User: The target is a FAS1 domain-containing protein: MKNKTIIENAKAAGEFNTLLKMLGKAGLTRKLNSKWPFTVFAPSDKAFAEVPPSELEKWMNNKERLEKILTYHVLQGLAMSADVKKMETVKTLHGRRLDINVTSKGIRVNGAKVLKPDIECSNGVIHIIDSVLTP
The starting binder is a nanobody: QVQLQESGGGLVQAGGSLRLSCAASGITISRANLAWYRQTPGKQRERIAIIIVTGITHYVDSVKGRFTISRDDAKNTMYLQMNSLIPEDTAVYYCNLQVWLGGDLVEFWGRGTQVTVSS

Folding the sequences together gives this model.
């Protein structure tokens, strides 16, 4: 999927409908289609299903909160899993840092498990995670 | 100390070609995103080409099809092949390197090399 942007790959996968809707609502879709590379820790629709519906509704109705949650999933720059494994924390686009924990079983980001790392896109990389990150 | 050294600039007639080089020392480029920027006096420095760590390239429309960015990780050097040059390409060209140091993305710049395209 190297010739498709992060947004295009997420659309093509068909499992990031909630994330894509949130990105659109927050006005971040254009930014994530830019040519400068990003890293996205992307919760699937299954990961969003673990969020209580009332909380998700609150996020969708508060653009500032929504933007803060979404930018907490984004790094400004390309970080492959090999790079992430060397970090103790990482600065997000939000500005607050994520804690990185690495074991023989893989990478966890603030406790969320990276299910599938290193999905290469034309403008960065997607790491699929099993739960939503909140700052 | 991380240093980036550009070379290959100079004076060339319109329609000609130049190849810019950027040699890195103090850091390996294999894990870095690499870019070329250019700047004319009185204007903002413009990113014109990038090659990300995966080998994917992007160009601004004004240079697409004429310029090619490449990397040679074994020589720790990146290149910009500039073909079909026009006077509007006259600028100082800078190489740029971004790399993760721990959890922080750090940026390094070369000092620049002048390219002058005569009509």
């Amino acid at each position: 999927m190297k010739n498709k942007t992060i947004i295009e790959n997420a659309k093509a996968a068909g499992e990031f409908n909630t994330l894509l809707k949130m990105l659109g609502k927050a006005g971040l879709t254009r930014k994530l289609n830019s040519k400068w590379p990003f890293t996205v820790f992307a919760p699937s629709d299954k990961a969003f299903a673990e969020v209580p519906p009332s909380e998700l509704e609150k996020w969708m109705n508060n653009k500032e909160r929504l933007e803060k949650i979404l930018t907490y999933h984004v790094l400004q720059g390309l970080a492959m899993s090999a790079d992430v494994k060397k970090m103790e924390t990482v600065k997000t686009l939000h500005g607050r840092r994520l804690d990185i924990n690495v074991t023989s079983k893989g990478i966890r980001v603030n406790g969320a498990k990276v299910l599938k790392p290193d999905i290469e896109c034309s403008n960065g990389v997607i790491h699929i995670i099993d739960s939503v990150l909140t700052p | 100390q991380v240093q980036l050294q550009e070379s290959g600039g100079g004076l060339v007639q319109a329609g000609g070609s130049l190849r810019l080089s950027c040699a890195a020392s103090g850091i390996t480029i294999s894990r870095a995103n690499l870019a070329w920027y250019r700047q004319t006096p009185g204007k903002q420095r413009e990113r014109i080409a990038i090659i990300i760590v995966t080998g994917i390239t992007h160009y601004v429309d004004s240079v697409k099809g004429r310029f090619t960015i490449s990397r040679d990780d074994a020589k720790n050097t990146m290149y910009l092949q500039m073909n079909s040059l026009i006077p509007e390409d006259t600028a100082v060209y800078y190489c740029n390197l971004q790399v993760w140091l721990g959890g922080d993305l750090v940026e390094f710049w070369g000092r620049g090399t002048q390219v002058t395209v005569s009509s």
Where does it sit?

Expert: With residues numbered sequentially along each chain, the binder's CDR2 lies against target loop residues including K2, W36, P37, L78 and S122. CDR3 reaches from the stretch around target L78 to strand residues K91 and R97, while R31 in CDR1 forms a salt bridge with D83 on a target helix. Each edit's effect is inferred from a modelled interface, so structures and outcomes alike are computed, not measured.

User: Each step edits the running best. What does D104G do to the starting design?

Expert: It scores far below the start and is dropped. D104 in CDR3 forms a salt bridge with target R97, and with glycine there the binder has no reliable placement. Losing the charge pair, and perhaps loosening the loop, is the likely cause.

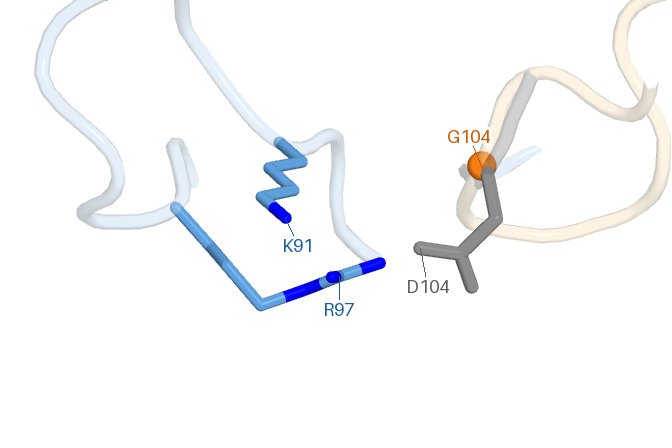
D104G overlaid on the earlier pose, with the old side chain gray, the new residue orange and target K91 and R97 blue. Each close-up shows one of several predicted models, with close polar atoms joined by dashes; the discussion ignores those that don't recur across predictions.

User: What about I52L in CDR2?

Expert: The predicted effect is positive, making this the running best. Leucine rests against target P37 and L78 just as isoleucine does, and binder T54 gains contact with L78. Moving the side chain's branch outward may fit this hydrophobic patch better.

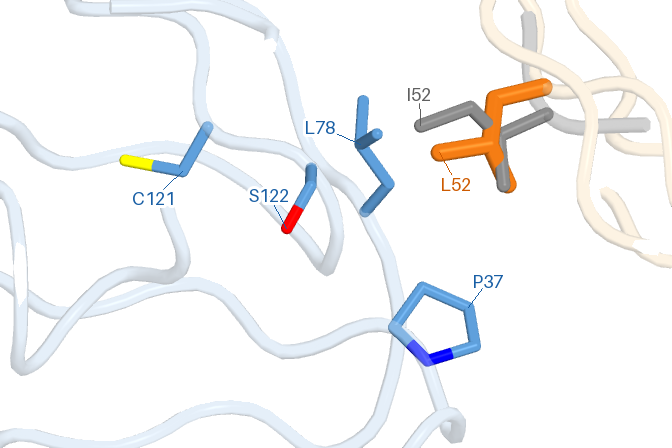
I52L beside target P37, L78, C121 and S122.

User: And W100T in CDR3?

Expert: It is predicted to bind far worse. Tryptophan spreads across target L75, G77, L78, A79, D83, M87 and V90 and hydrogen-bonds to the L78 backbone. Threonine yields no dependable pose, plausibly because it is too small and polar for that largely hydrophobic surface.

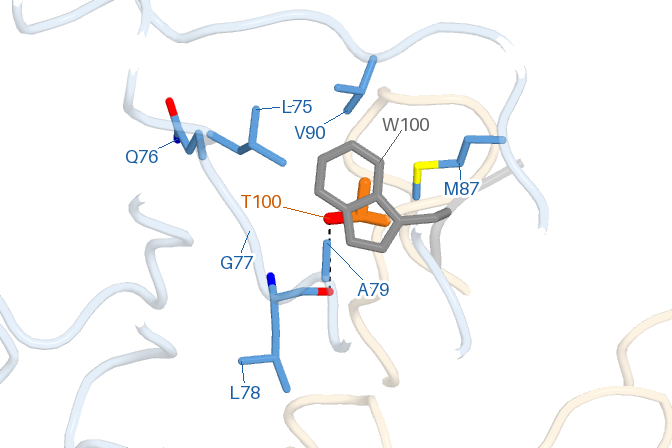
W100T with target L75, L78, M87 and V90.

User: How does W100M compare with the running best?

Expert: It comes out far behind in the prediction, with no trustworthy pose. Methionine is hydrophobic, but its flexible chain probably cannot replace the ring's broad fit around target L78 and M87.

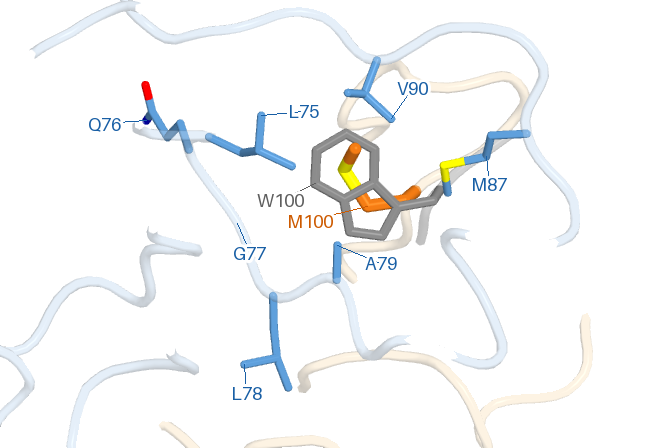
W100M with target G77, L78, A79 and M87.

User: What happens with N33V, L52N and G102R together?

Expert: They score about level with the running best, which stays. V33 packs against target L78, which N33 only grazes. N52 keeps L78 but loses target P37, and R102 makes a backbone hydrogen bond to target R97, which glycine hardly reaches. Binder T54 trades target L78 and M80 for a hydrogen bond to E120, and binder I56 loses target S122. Gains and losses may cancel.

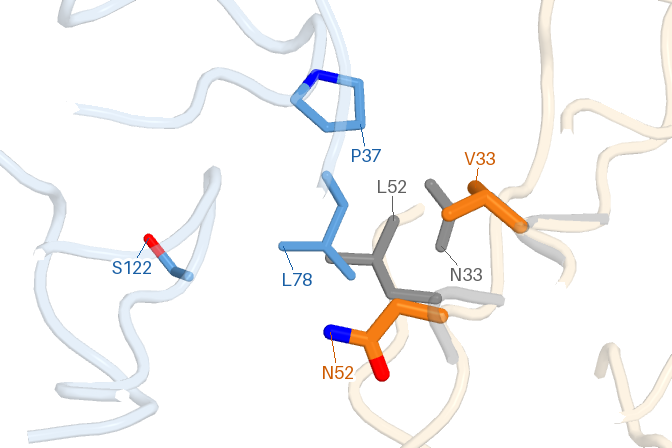
L52N and N33V near target P37, L78 and S122.

User: What does I56V do in CDR2?

Expert: The predicted effect is roughly neutral, so I56 stays. Valine keeps the contacts with target K2 and S122, although binder T54 slips off target L78. Isoleucine's extra carbon seems to add little.

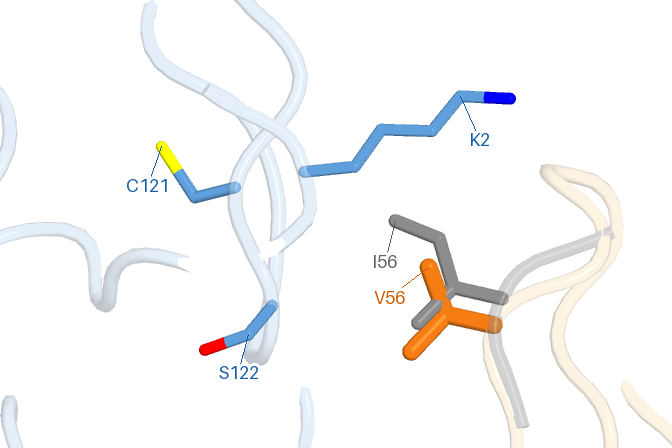
I56V beside target K2, C121 and S122.

User: And W100I?

Expert: It comes out about even in the prediction, and W100 is retained. Of tryptophan's contacts, isoleucine keeps only target G77 and M87. Elsewhere, binder G102 gains a backbone hydrogen bond to target R97, binder L105 meets target Q76, and binder R31 nears the like-charged target K86. A stiff, branched hydrophobic residue may let the loop compensate, but the contacts do not fully explain why isoleucine is tolerated when methionine is not.

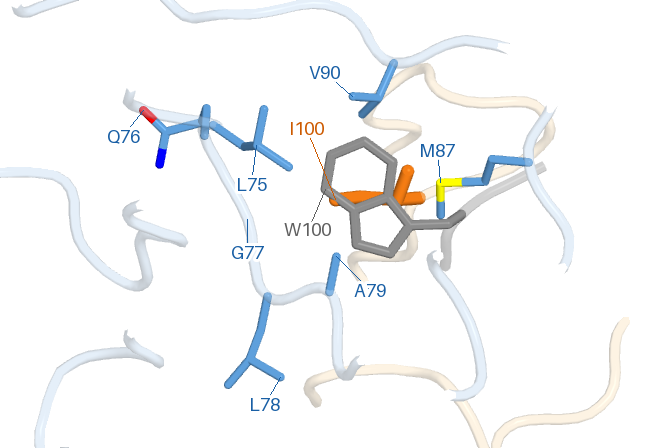
W100I with target Q76, G77, L78 and M87.

User: What comes of N33Y, I50V and I56R?

Expert: This step scores far below the running best. Y33 loses asparagine's light touch on target P37 and L78, and V50 loses isoleucine's contact with P37. R56 keeps target K2 and S122 and adds hydrogen bonds to N3 and the K2 backbone. Binder T54 leaves target L78, and binder R31 approaches target K86. Lost packing may outweigh the new bonds, though no single edit can be blamed.

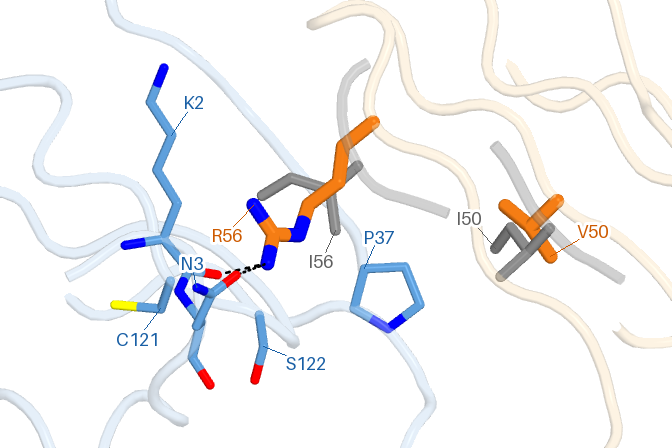
I56R and I50V near target K2, N3, P37 and S122.

User: What about L52K?

Expert: The predicted effect is strongly negative. Leucine lies against target P37 and L78, whereas lysine leaves the binder without a convincing pose. Uncharged asparagine is tolerated here alongside other edits, so the cost may lie in burying a charge.

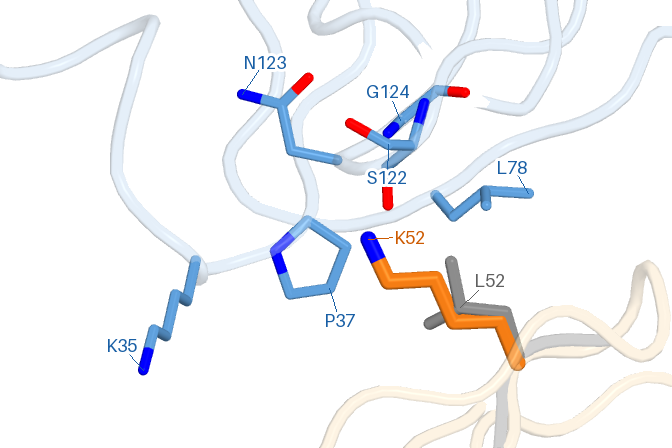
L52K overlaid on the earlier pose, near target K35, P37 and L78.

User: And N33S in CDR1?

Expert: It is predicted to bind better and joins I52L in the running best. Asparagine only brushes target P37 and L78, and serine makes no stable target contact, so the contacts do not explain the gain. The smaller residue might help neighbouring loops settle.

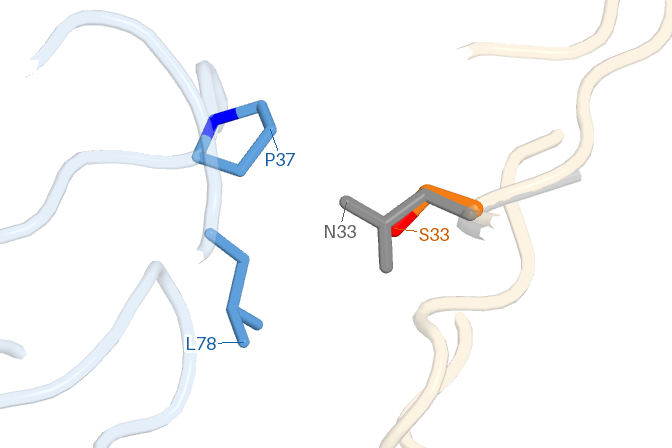
N33S near target P37 and L78.

User: How do L52I, I56E and Y59E fare?

Expert: Together they fall far behind in the prediction. I52 still touches target P37 and L78, but reverses an earlier gain. E56 only skims target K2 and S122, where isoleucine packs, and E59 loses a backbone hydrogen bond to target K35. Binder H58 also lets go of target S122, and binder T54 of target L78. CDR2 appears to loosen broadly, with each edit's share unclear.

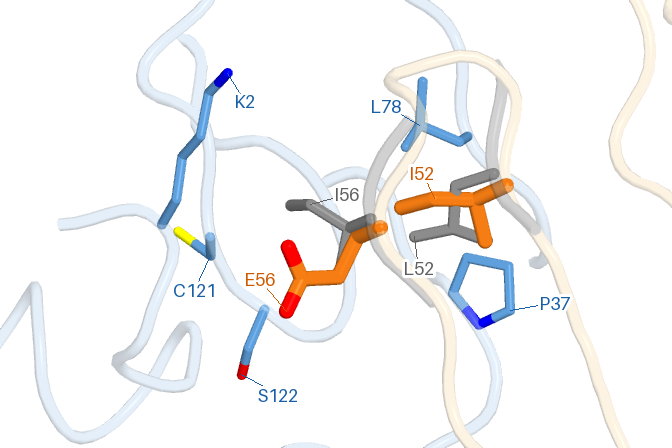
L52I and I56E with target K2, P37, L78 and S122.

User: What about T54N, G103A and D104P?

Expert: The variant is predicted to bind far worse and cannot be placed reliably. In the running best, T54 touches target L78, M80 and E120, the G103 backbone hydrogen-bonds to target K91 and R97, and D104 pairs with R97. Proline removes that charge, as D104G does, and together with alanine it may distort the loop, but these effects cannot be separated.

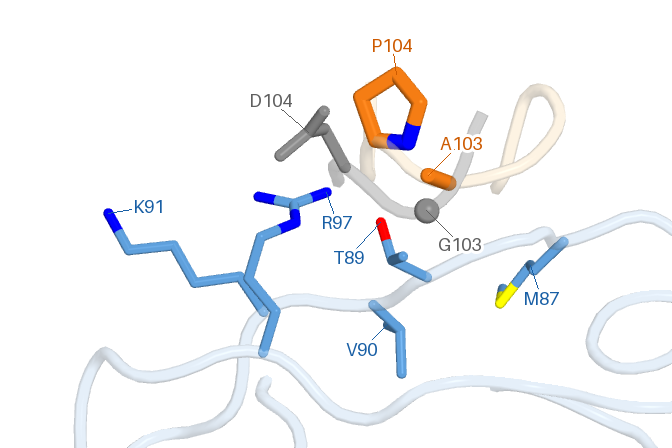
G103A and D104P near target T89, K91 and R97.

User: And S33D, V53L and I56V?

Expert: This combination scores above the running best and replaces it. D33 reaches target L78, where serine has no lasting contact, and L53 packs against L78, which valine only grazes. V56 keeps target K2 and S122, while binder L52 and T54 give up L78. Since I56V alone is neutral in an earlier step, the gain may come from position 33, position 53 or both.

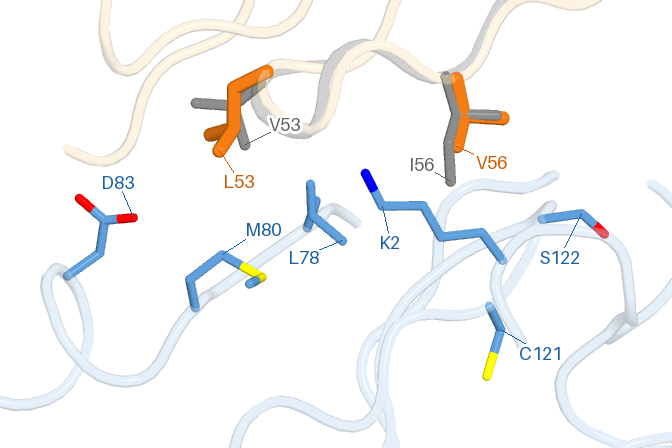
I56V and V53L with target K2, L78, M80 and S122.

User: What do H58G, W100M and G103Q do?

Expert: Their predicted effect is large and negative, and no credible pose emerges. Glycine removes the histidine that touches target W36 and hydrogen-bonds to the S122 backbone. Methionine removes the ring spanning target L78 and M87, and glutamine may strain the turn beside target K91 and R97. W100M is very costly alone, so it could be enough to explain this.

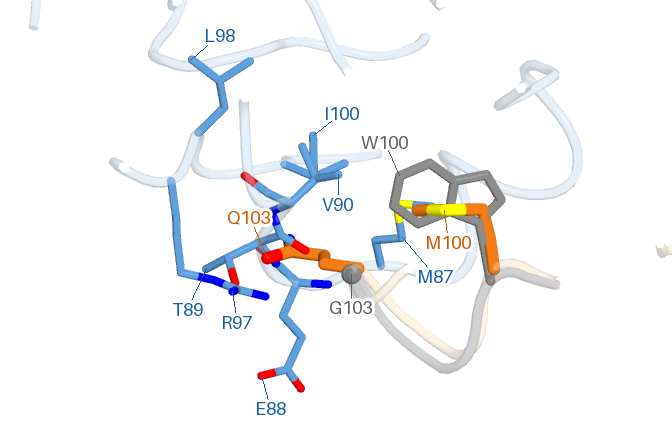
W100M and G103Q overlaid on the earlier pose, near target M87, V90 and R97.

User: How about R31K, V56Q and H58F?

Expert: They score far below the running best. K31 loses the salt bridge to target D83 and sits near the like-charged K86. Q56 swaps packing against target K2 and S122 for a hydrogen bond to the K2 backbone. F58 touches target S122 but loses histidine's hydrogen bond there and its contact with W36. Binder D33 and T54 also lose their packing against target L78 and E120, respectively. Any of these losses could contribute.

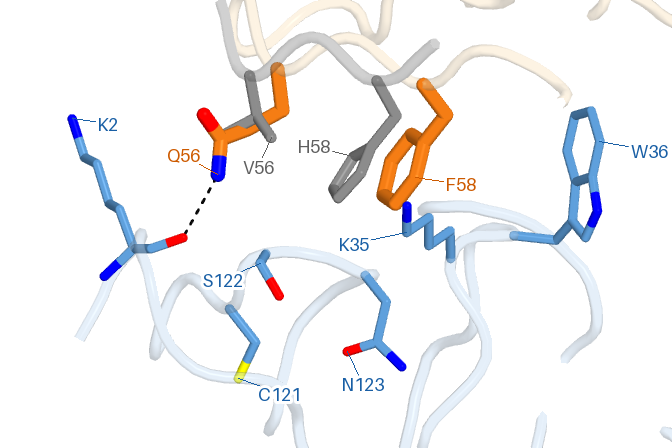
H58F and V56Q with target K2, K35, W36 and S122.

User: Which design is best overall?

Expert: The one carrying N33D, I52L, V53L and I56V relative to the start: QVQLQESGGGLVQAGGSLRLSCAASGITISRADLAWYRQTPGKQRERIAIILLTGVTHYVDSVKGRFTISRDDAKNTMYLQMNSLIPEDTAVYYCNLQVWLGGDLVEFWGRGTQVTVSS
It is predicted to bind far better than the starting nanobody, and its interface is modelled with confidence.

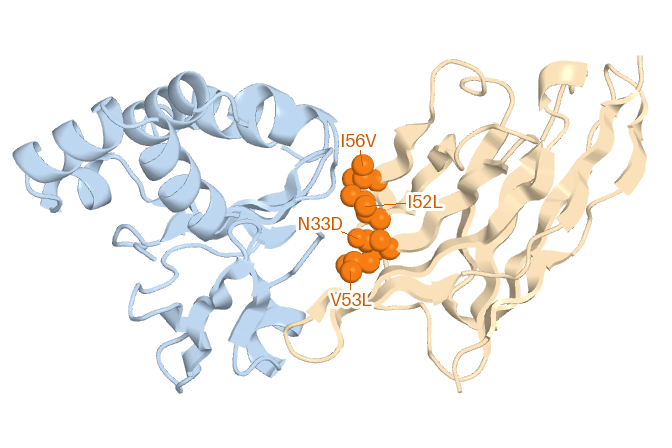
The final complex, with the target pale blue, the binder pale orange and side chains that differ from the start as orange spheres.

User: What does this target want from a binder?

Expert: In CDR3, the predictions favor tryptophan at 100 over the surface around target L78 and M87, with isoleucine a tolerated alternative. They also favor aspartate at 104 facing target R97, beside a glycine at 103 whose backbone bonds to target K91 and R97.

In CDR2, they favor aliphatic side chains: leucine at 52 against target P37, probably leucine at 53 against target L78, and valine or isoleucine at 56 against target K2 and S122. Binder position 33 does well with serine, or with aspartate in combination. Keeping binder R31 for target D83, and binder I50 and H58 near target W36, also looks favorable, though that rests on combined edits.

The predictions disfavor removing the charge at 104, threonine or methionine at 100, and lysine at 52. Long polar or charged residues at 56 appear only in combinations that fall far behind, so they merit caution too.